# Substitutions in a minibinder against Halieaceae fasciclin

The target was fasciclin from Halieaceae.

Target sequence: MKNKLSIAIASAALAVGLSTGAQAASFSECTSTNLANFDGTIVDAAVATPALSTLVDAVTAAGLGDALATTDNITVYAPTNDAFAALPAPLLDAALADTELLTGILTYHVSTGHQDPRKFAGSVAVARDTLQGQNVYFTRSGGEARVNNAVVTCEGVRASNGIVWVIDSVLLPNL

Starting binder sequence: DFKEIFEEAYEMMKEFIEENFPEYAPDFEKVFEELEKGMENLDPREVLIFMMRMWQELKRAARR

Predicted complex (target, then binder):
């Protein structure tokens, strides 16, 4: 059963993946970009950023706001509102209504320690732990730093209790 | 209630596949039929995640 599903998905991905074009931004320019400083916690930074309002709502719904504001030395991979909107609405709504599933998804976006996916991205994937328990992988593809398949913005945000990296798609753990 | 969520998401994906990947539409139809047949033996959360991941790959592939 899983083989039929994998074959169909792989066929579609292969047919289109060969047509991807060149990336505009230089990777070396990206890795040379300094962190922006924010006076406040990671949660304060997210609340202050309109493009992250869906993430803030999800964190609030899961009851994780206090944990993310008070846990020291973490890295958050923060999906934009567009990243959430790219998911099928019925599936996103179901995930947001299931606190156990939502907590798993959200904690998959958090690593312990100071992580910089731009500096560890290369031709070989670099694994990093998450609070959910499964790894995320830093790679470089198409001239861009990635966490799994999500493109990472070049300018990370240093907050009082950690670092935020904005990403262009939602990270989904395996279940 | 999960069946309704699955069917609604499936219709969205079917529409997108027919518009963007018509040559693969029959293959994806078979995938969804097999998933539906096996659904009572699968964790609804696992199916939901699988469908979200498949959608992300389809959307990425369609951007060109």
């Amino acid at each position: 059963m899983k083989n039929k599903l994998s074959i169909a998905i792989a066929s579609a991905a292969l047919a289109v993946g060969l047509s991807t074009g060149a990336q505009a931004a230089s990777f070396s320019e990206c890795t040379s970009t300094n962190l922006a400083n924010f006076d406040g916690t990671i949660v304060d930074a997210a609340v202050a950023t309109p493009a992250l309002s869906t993430l803030v709502d999800a964190v609030t719904a899961a009851g994780l706001g206090d944990a993310l504001a008070t846990t020291d030395n973490i890295t958050v991979y923060a999906p934009t509102n567009d990243a959430f909107a790219a998911l099928p609405a019925p599936l996103l709504d179901a995930a947001l209504a299931d606190t156990e599933l939502l907590t798993g998804i959200l904690t998959y976006h958090v690593s312990t320690g100071h992580q910089d996916p731009r500096k560890f991205a290369g031709s070989v994937a670099v694994a990093r732990d998450t609070l959910q328990g499964q790894n995320v992988y830093f790679t470089r593809s198409g001239g861009e730093a990635r966490v799994n398949n999500a493109v990472v913005t070049c300018e990370g945000v240093r907050a009082s209790n950690g670092i935020v990296w904005v990403i262009d798609s939602v990270l989904l753990p395996n279940l | 209630d999960f069946k309704e969520i699955f069917e609604e998401a499936y219709e969205m994906m079917k529409e997108f596949i027919e518009e963007n990947f018509p040559e693969y539409a029959p293959d994806f139809e078979k995938v969804f039929e097999e998933l539906e047949k096996g659904m009572e033996n699968l964790d609804p959360r696992e199916v939901l995640i699988f469908m979200m991941r498949m959608w992300q790959e389809l959307k990425r592939a369609a951007r060109r």

All structures and binding outcomes described here were computed, and none rests on an experimental measurement.

## p.Lys59Ile

The starting design was the first reference, meaning the best design so far, from which each mutant was made. Its Lys59, in helix 3, only grazed target Ala86. For p.Lys59Ile, binding was expected to be on par with the reference's, and the substitution was not kept. Isoleucine made no lasting target contact, suggesting that the position contributed little.

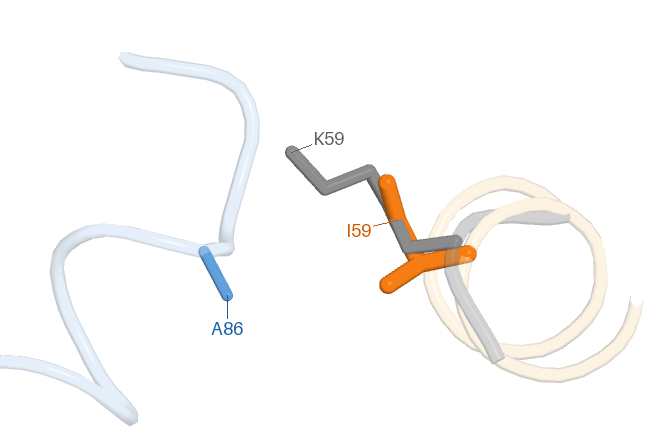
The p.Lys59Ile site with target Ala86, showing the old side chain in gray, the new one in orange and target residues in blue. The close-ups each come from a single predicted structure, whose polar contacts are dashed; the text goes by what most predictions agree on, which may be fewer bonds.

## p.Glu57Asp

Binder Glu57, also in helix 3, lay just within reach of target Asn149. Shortening it to aspartate probably left binding about as tight, so glutamate stayed. Aspartate preserved both the negative charge and the marginal contact.

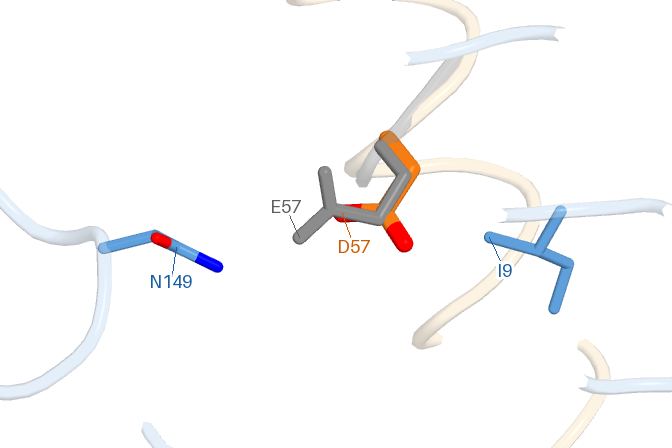
The p.Glu57Asp site with target Ile9 and Asn149.

## p.Phe28Leu

Binder Phe28, in helix 2, had no persistent contact with the target. After p.Phe28Leu, the binder was predicted to hold on about as tightly as the reference, which stood. Leucine likewise stayed out of the interface.

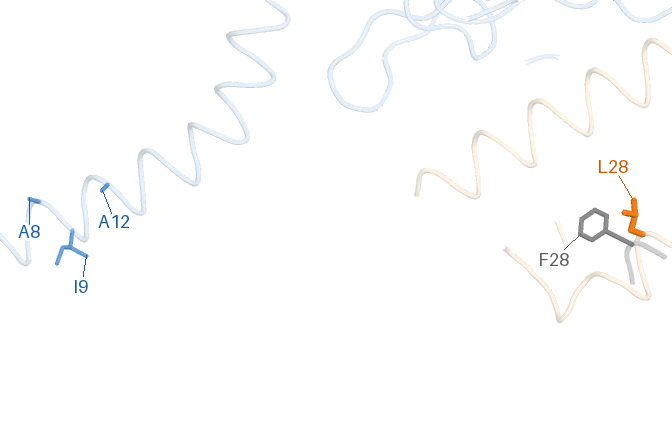
The p.Phe28Leu site with target Ala8, Ile9 and Ala12.

## p.Gln56Met

Binder Gln56, in helix 3, rested against target Leu87 and hydrogen-bonded to the backbone of target Val170. The computed effect of p.Gln56Met was unfavorable, and it was discarded. Methionine kept the Leu87 contact but lacked the amide that made the hydrogen bond. That loss probably outweighed the contacts that binder Arg53 gained with target Pro173 and Asn174.

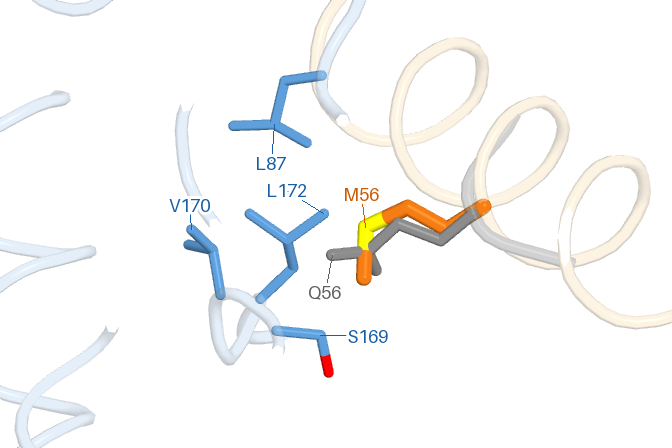
The p.Gln56Met site with target Leu87, Ser169, Val170 and Leu172.

## p.Glu8Tyr

Binder Glu8, in helix 1, lay against target Pro90. With tyrosine in its place, the binder underperformed the reference in predicted binding, so glutamate remained. Tyrosine still met Pro90, and binder Ile49 additionally reached target Leu172, so the contacts did not explain the decline.

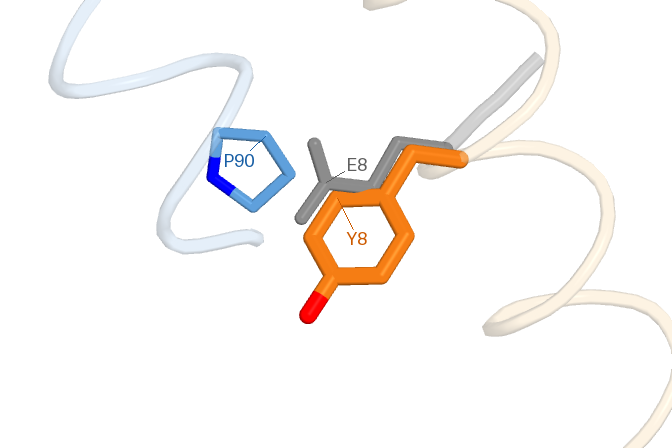
The p.Glu8Tyr site with target Pro90.

## p.Val31Ala

Binder Val31, in helix 2, did not engage the target consistently. For p.Val31Ala, binding was expected to be stronger, and this mutant became the reference. Alanine made no stable target contact either, but binder Phe6 now met target Leu91. A smaller residue with greater helix propensity may have let the helices settle differently, helping the interface indirectly.

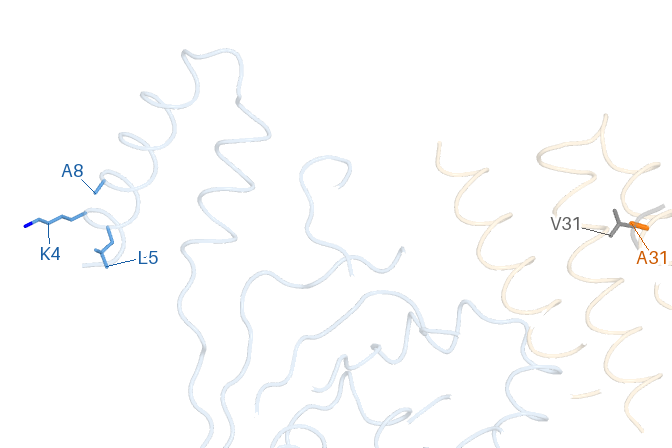
The p.Val31Ala site with target Lys4, Leu5 and Ala8.

## p.Ile49Trp

Binder Ile49, in helix 3, nestled among target Leu101, Ile105 and Leu175. In the prediction, p.Ile49Trp left the binder attached far less tightly, and it was rejected. The mutant could not be placed reliably on the target. The bulky indole was probably too large for the hydrophobic space that isoleucine had occupied.

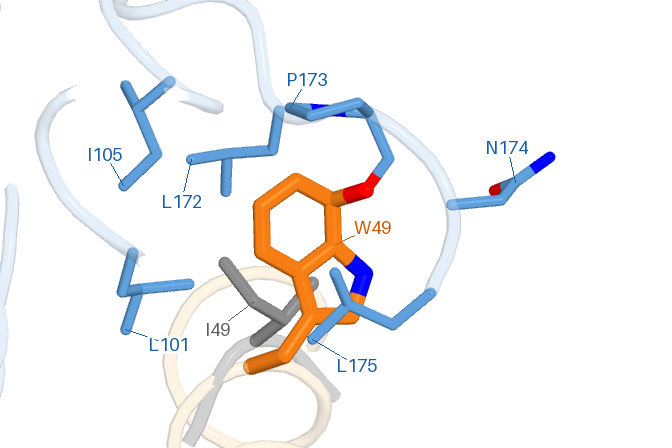
The p.Ile49Trp site with target Leu101, Ile105 and Leu172 through Leu175.

## p.Ala9Leu

Binder Ala9, in helix 1, set its methyl group against target Leu91. After p.Ala9Leu, the modelled binder held on far more loosely than the reference, so alanine stayed. Leucine touched target Pro88 as well as Leu91, and binder Gln56 reached target Leu172, but binder Phe6 lost Leu91. The larger side chain probably forced a closely fitting helix into a poorer position, despite the added contacts.

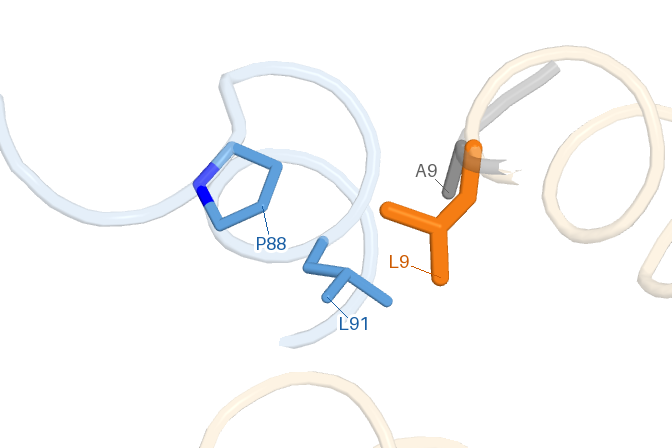
The p.Ala9Leu site with target Pro88 and Leu91, with the old binder superimposed on the new pose.

## p.Trp55His

Binder Trp55, in helix 3, covered target Leu87 and Pro88 and hydrogen-bonded to the backbone of target Ala86. The predicted effect of p.Trp55His was favorable, and it joined p.Val31Ala in the reference.

Histidine kept only the Pro88 contact, but its neighbors rearranged. Binder Met13 replaced Met12 against target Pro88, binder Ile49 reached target Leu172, and binder Arg53 hydrogen-bonded to the backbone of target Pro173, while binder Leu48 left target Ala94. The smaller ring may have allowed the whole binding face to seat better.

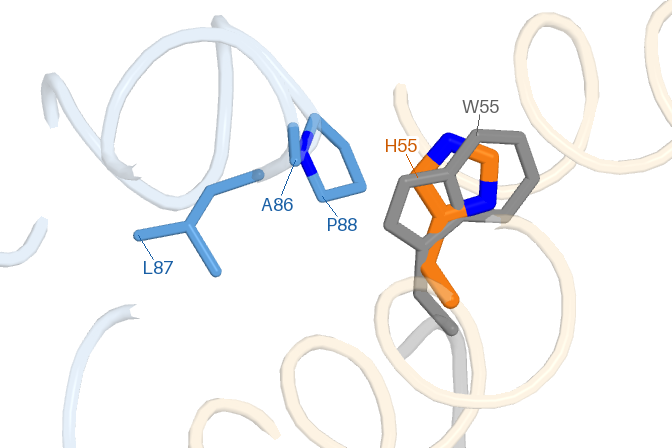
The p.Trp55His site with target Ala86, Leu87 and Pro88.

## p.Glu8Arg

This substitution reversed the charge of binder Glu8, beside target Pro90. With arginine in place, the binder roughly matched the reference in computed binding, and the change was not adopted. The Pro90 contact persisted. Considered alongside the tyrosine mutant, this suggested that a flexible, polar side chain mattered more here than the sign of its charge.

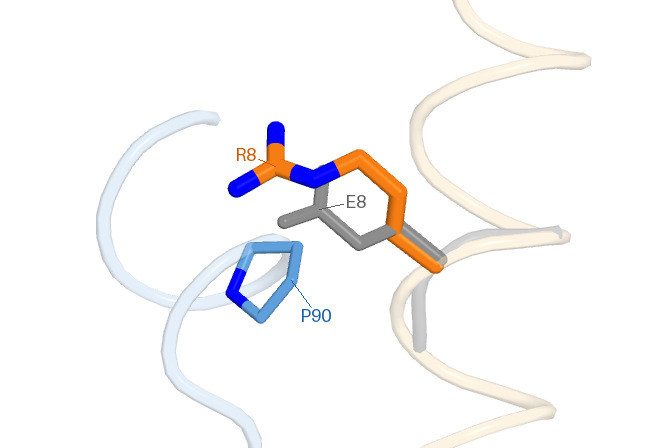
The p.Glu8Arg site with target Pro90.

## p.Ala9Pro

Binder Ala9, still against target Leu91, was next replaced by proline. For this mutant, binding was expected to be far weaker than the reference's, and it was dropped. Proline touched target Pro90 and Leu91, but binder Ile5 lost target Pro90 and Ala94, and binder Met13 lost target Pro88. Binder Leu48 regained target Ala94 and binder His55 bonded to the backbone of target Ala86, apparently without compensating. Lacking a backbone amide hydrogen, proline probably distorted helix 1.

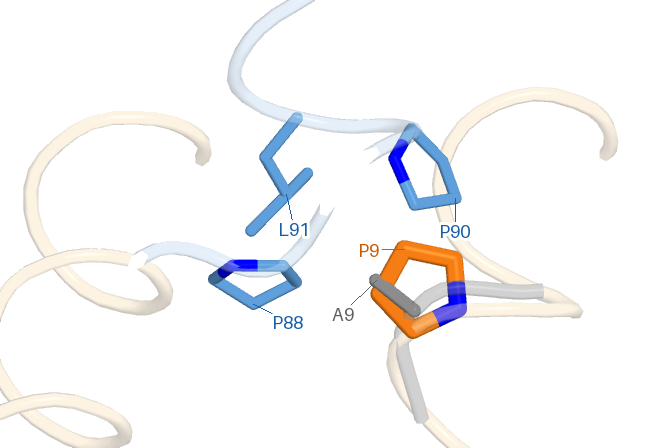
The p.Ala9Pro site with target Pro88, Pro90 and Leu91.

## p.Met12Ile

Binder Met12, in helix 1, leaned on target Pro90. The substitution was predicted to leave the binder attached more tightly, and it was carried into the reference alongside p.Val31Ala + p.Trp55His. Isoleucine touched the same proline, so no new contact accounted for the gain. Its less flexible side chain may have cost less to immobilize against the ring.

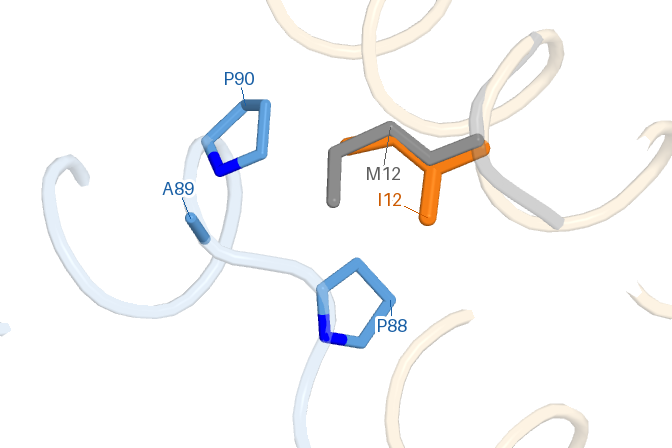
The p.Met12Ile site with target Pro88, Ala89 and Pro90.

## p.Arg53Lys

Binder Arg53, in helix 3, lay along target Leu172 and hydrogen-bonded to target Asn174 and the backbones of Leu172 and Pro173. After p.Arg53Lys, the binder was modelled as holding on about as tightly, and arginine was retained. Lysine preserved everything except the Pro173 bond, which therefore appeared dispensable.

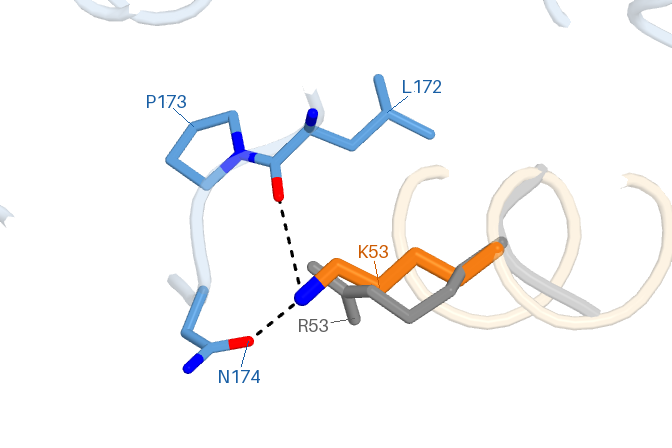
The p.Arg53Lys site with target Leu172, Pro173 and Asn174.

## p.Glu23Gln

Binder Glu23, in helix 2, lay away from the target. The computed effect of p.Glu23Gln was essentially null, leaving the reference unchanged. Glutamine found no target partner either, so the charge seemed unimportant for binding.

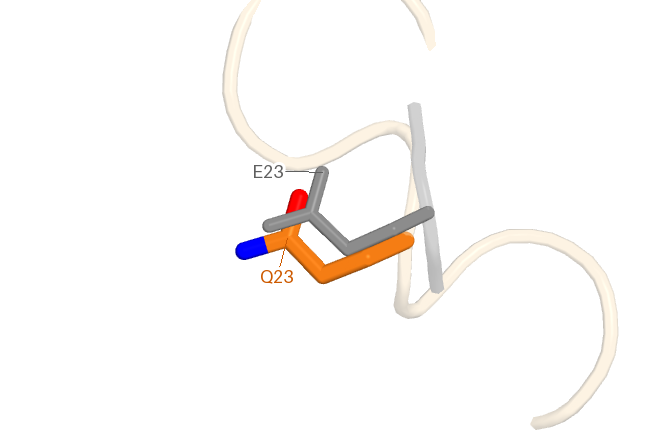
The p.Glu23Gln site, with no target residue near enough to draw.

## p.His55Trp

Binder His55, which touched target Pro88, was returned to tryptophan, now in the presence of binder Ile12. With p.His55Trp in place, the binder was predicted to underperform the reference, so histidine stayed. Tryptophan recovered target Leu87 and the Ala86 backbone bond, but binder Met13, Arg53 and Lys59 lost their respective contacts with target Pro88, Pro173 and Ala86. Both directions of this exchange suggested that the larger ring made its contacts at its neighbors' expense.

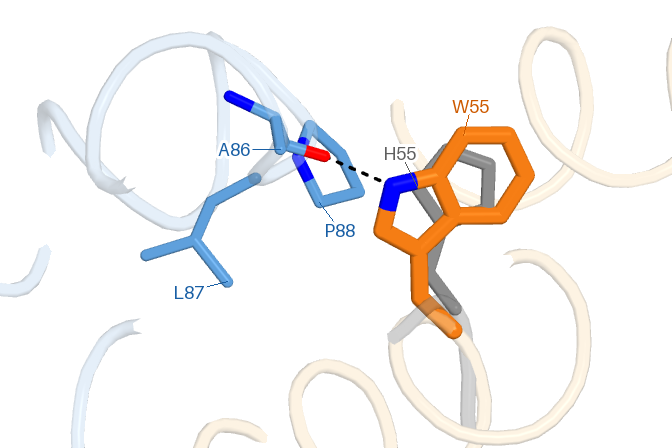
The p.His55Trp site with target Ala86, Leu87 and Pro88.

## p.Glu46Lys

Binder Glu46, in helix 3, sat against target Leu175. Reversing its charge left predicted binding about as tight, and the reference stood. Lysine made the same contact, probably through the methylene groups that both side chains offer.

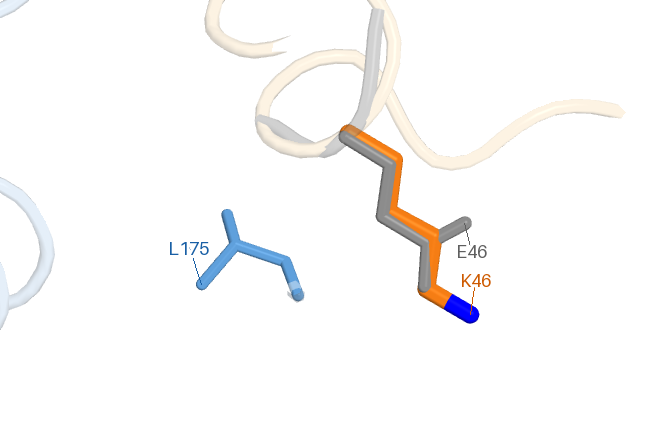
The p.Glu46Lys site with target Leu175.

## p.Arg64Gln

Arg64, at the binder's nonhelical C-terminal end, had no regular target partner. For p.Arg64Gln, binding was expected to be level with the reference's, and it was not kept. Glutamine also remained clear of the target.

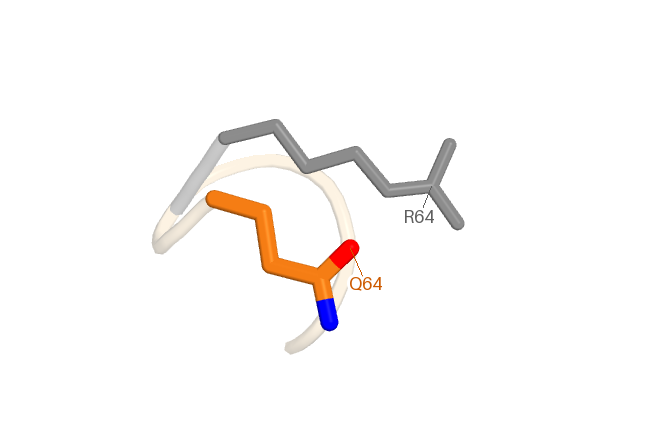
The p.Arg64Gln site, with no target residue within drawing range.

## p.Glu46Gln

Binder Glu46, against target Leu175, was exchanged for its neutral amide. As modelled, this left the binder attached about as tightly, so glutamate stayed. Glutamine kept the contact and added a hydrogen bond to the Leu175 backbone, which may merely have replaced a bond to water.

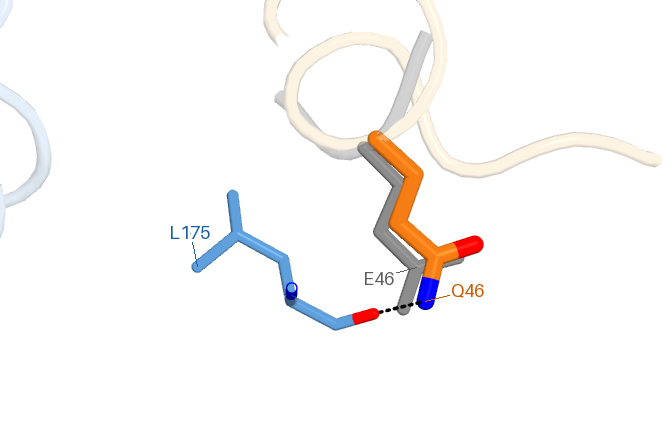
The p.Glu46Gln site with target Leu175.

## p.Met12Ile + p.Val31Ala + p.Trp55His

The best design combined these three substitutions. It had a confidently modelled interface and was predicted to bind far better than the starting binder.

Final binder sequence: DFKEIFEEAYEIMKEFIEENFPEYAPDFEKAFEELEKGMENLDPREVLIFMMRMHQELKRAARR

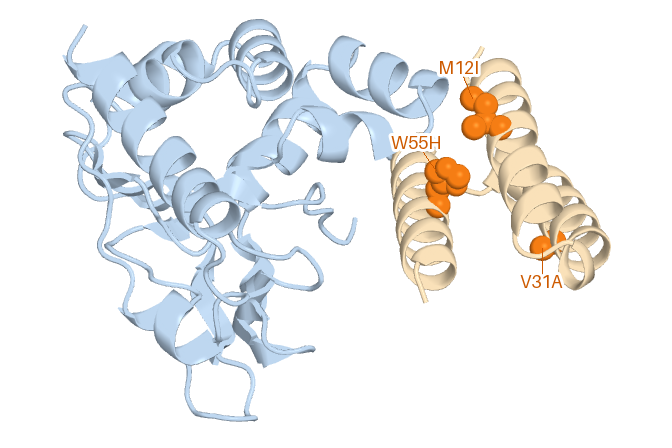
The final complex, with the target in pale blue, the binder in pale orange and the side chains that differ from the start as orange spheres.

The predictions favored a close, largely hydrophobic fit made by two binder helices. In helix 1, Ile5, Phe6, Ala9, Ile12 and Met13 covered target Pro88, Pro90, Leu91 and Ala94. In helix 3, Leu48, Ile49 and Met52 met target Leu87, Leu91, Leu101, Ile105, Leu172 and Leu175. Binder Arg45, which was never varied, formed salt bridges with target Asp98 and Glu100.

Among the binder residues compared, the predictions favored alanine at 9 and 31, isoleucine at 12 and 49, histidine at 55 and a hydrogen-bonding glutamine at 56. They accepted arginine or lysine at 53 and either charge at 8 and 46. They weighed most heavily against leucine or proline at 9 and tryptophan at 49, and also against tyrosine at 8, tryptophan at 55 and methionine at 56.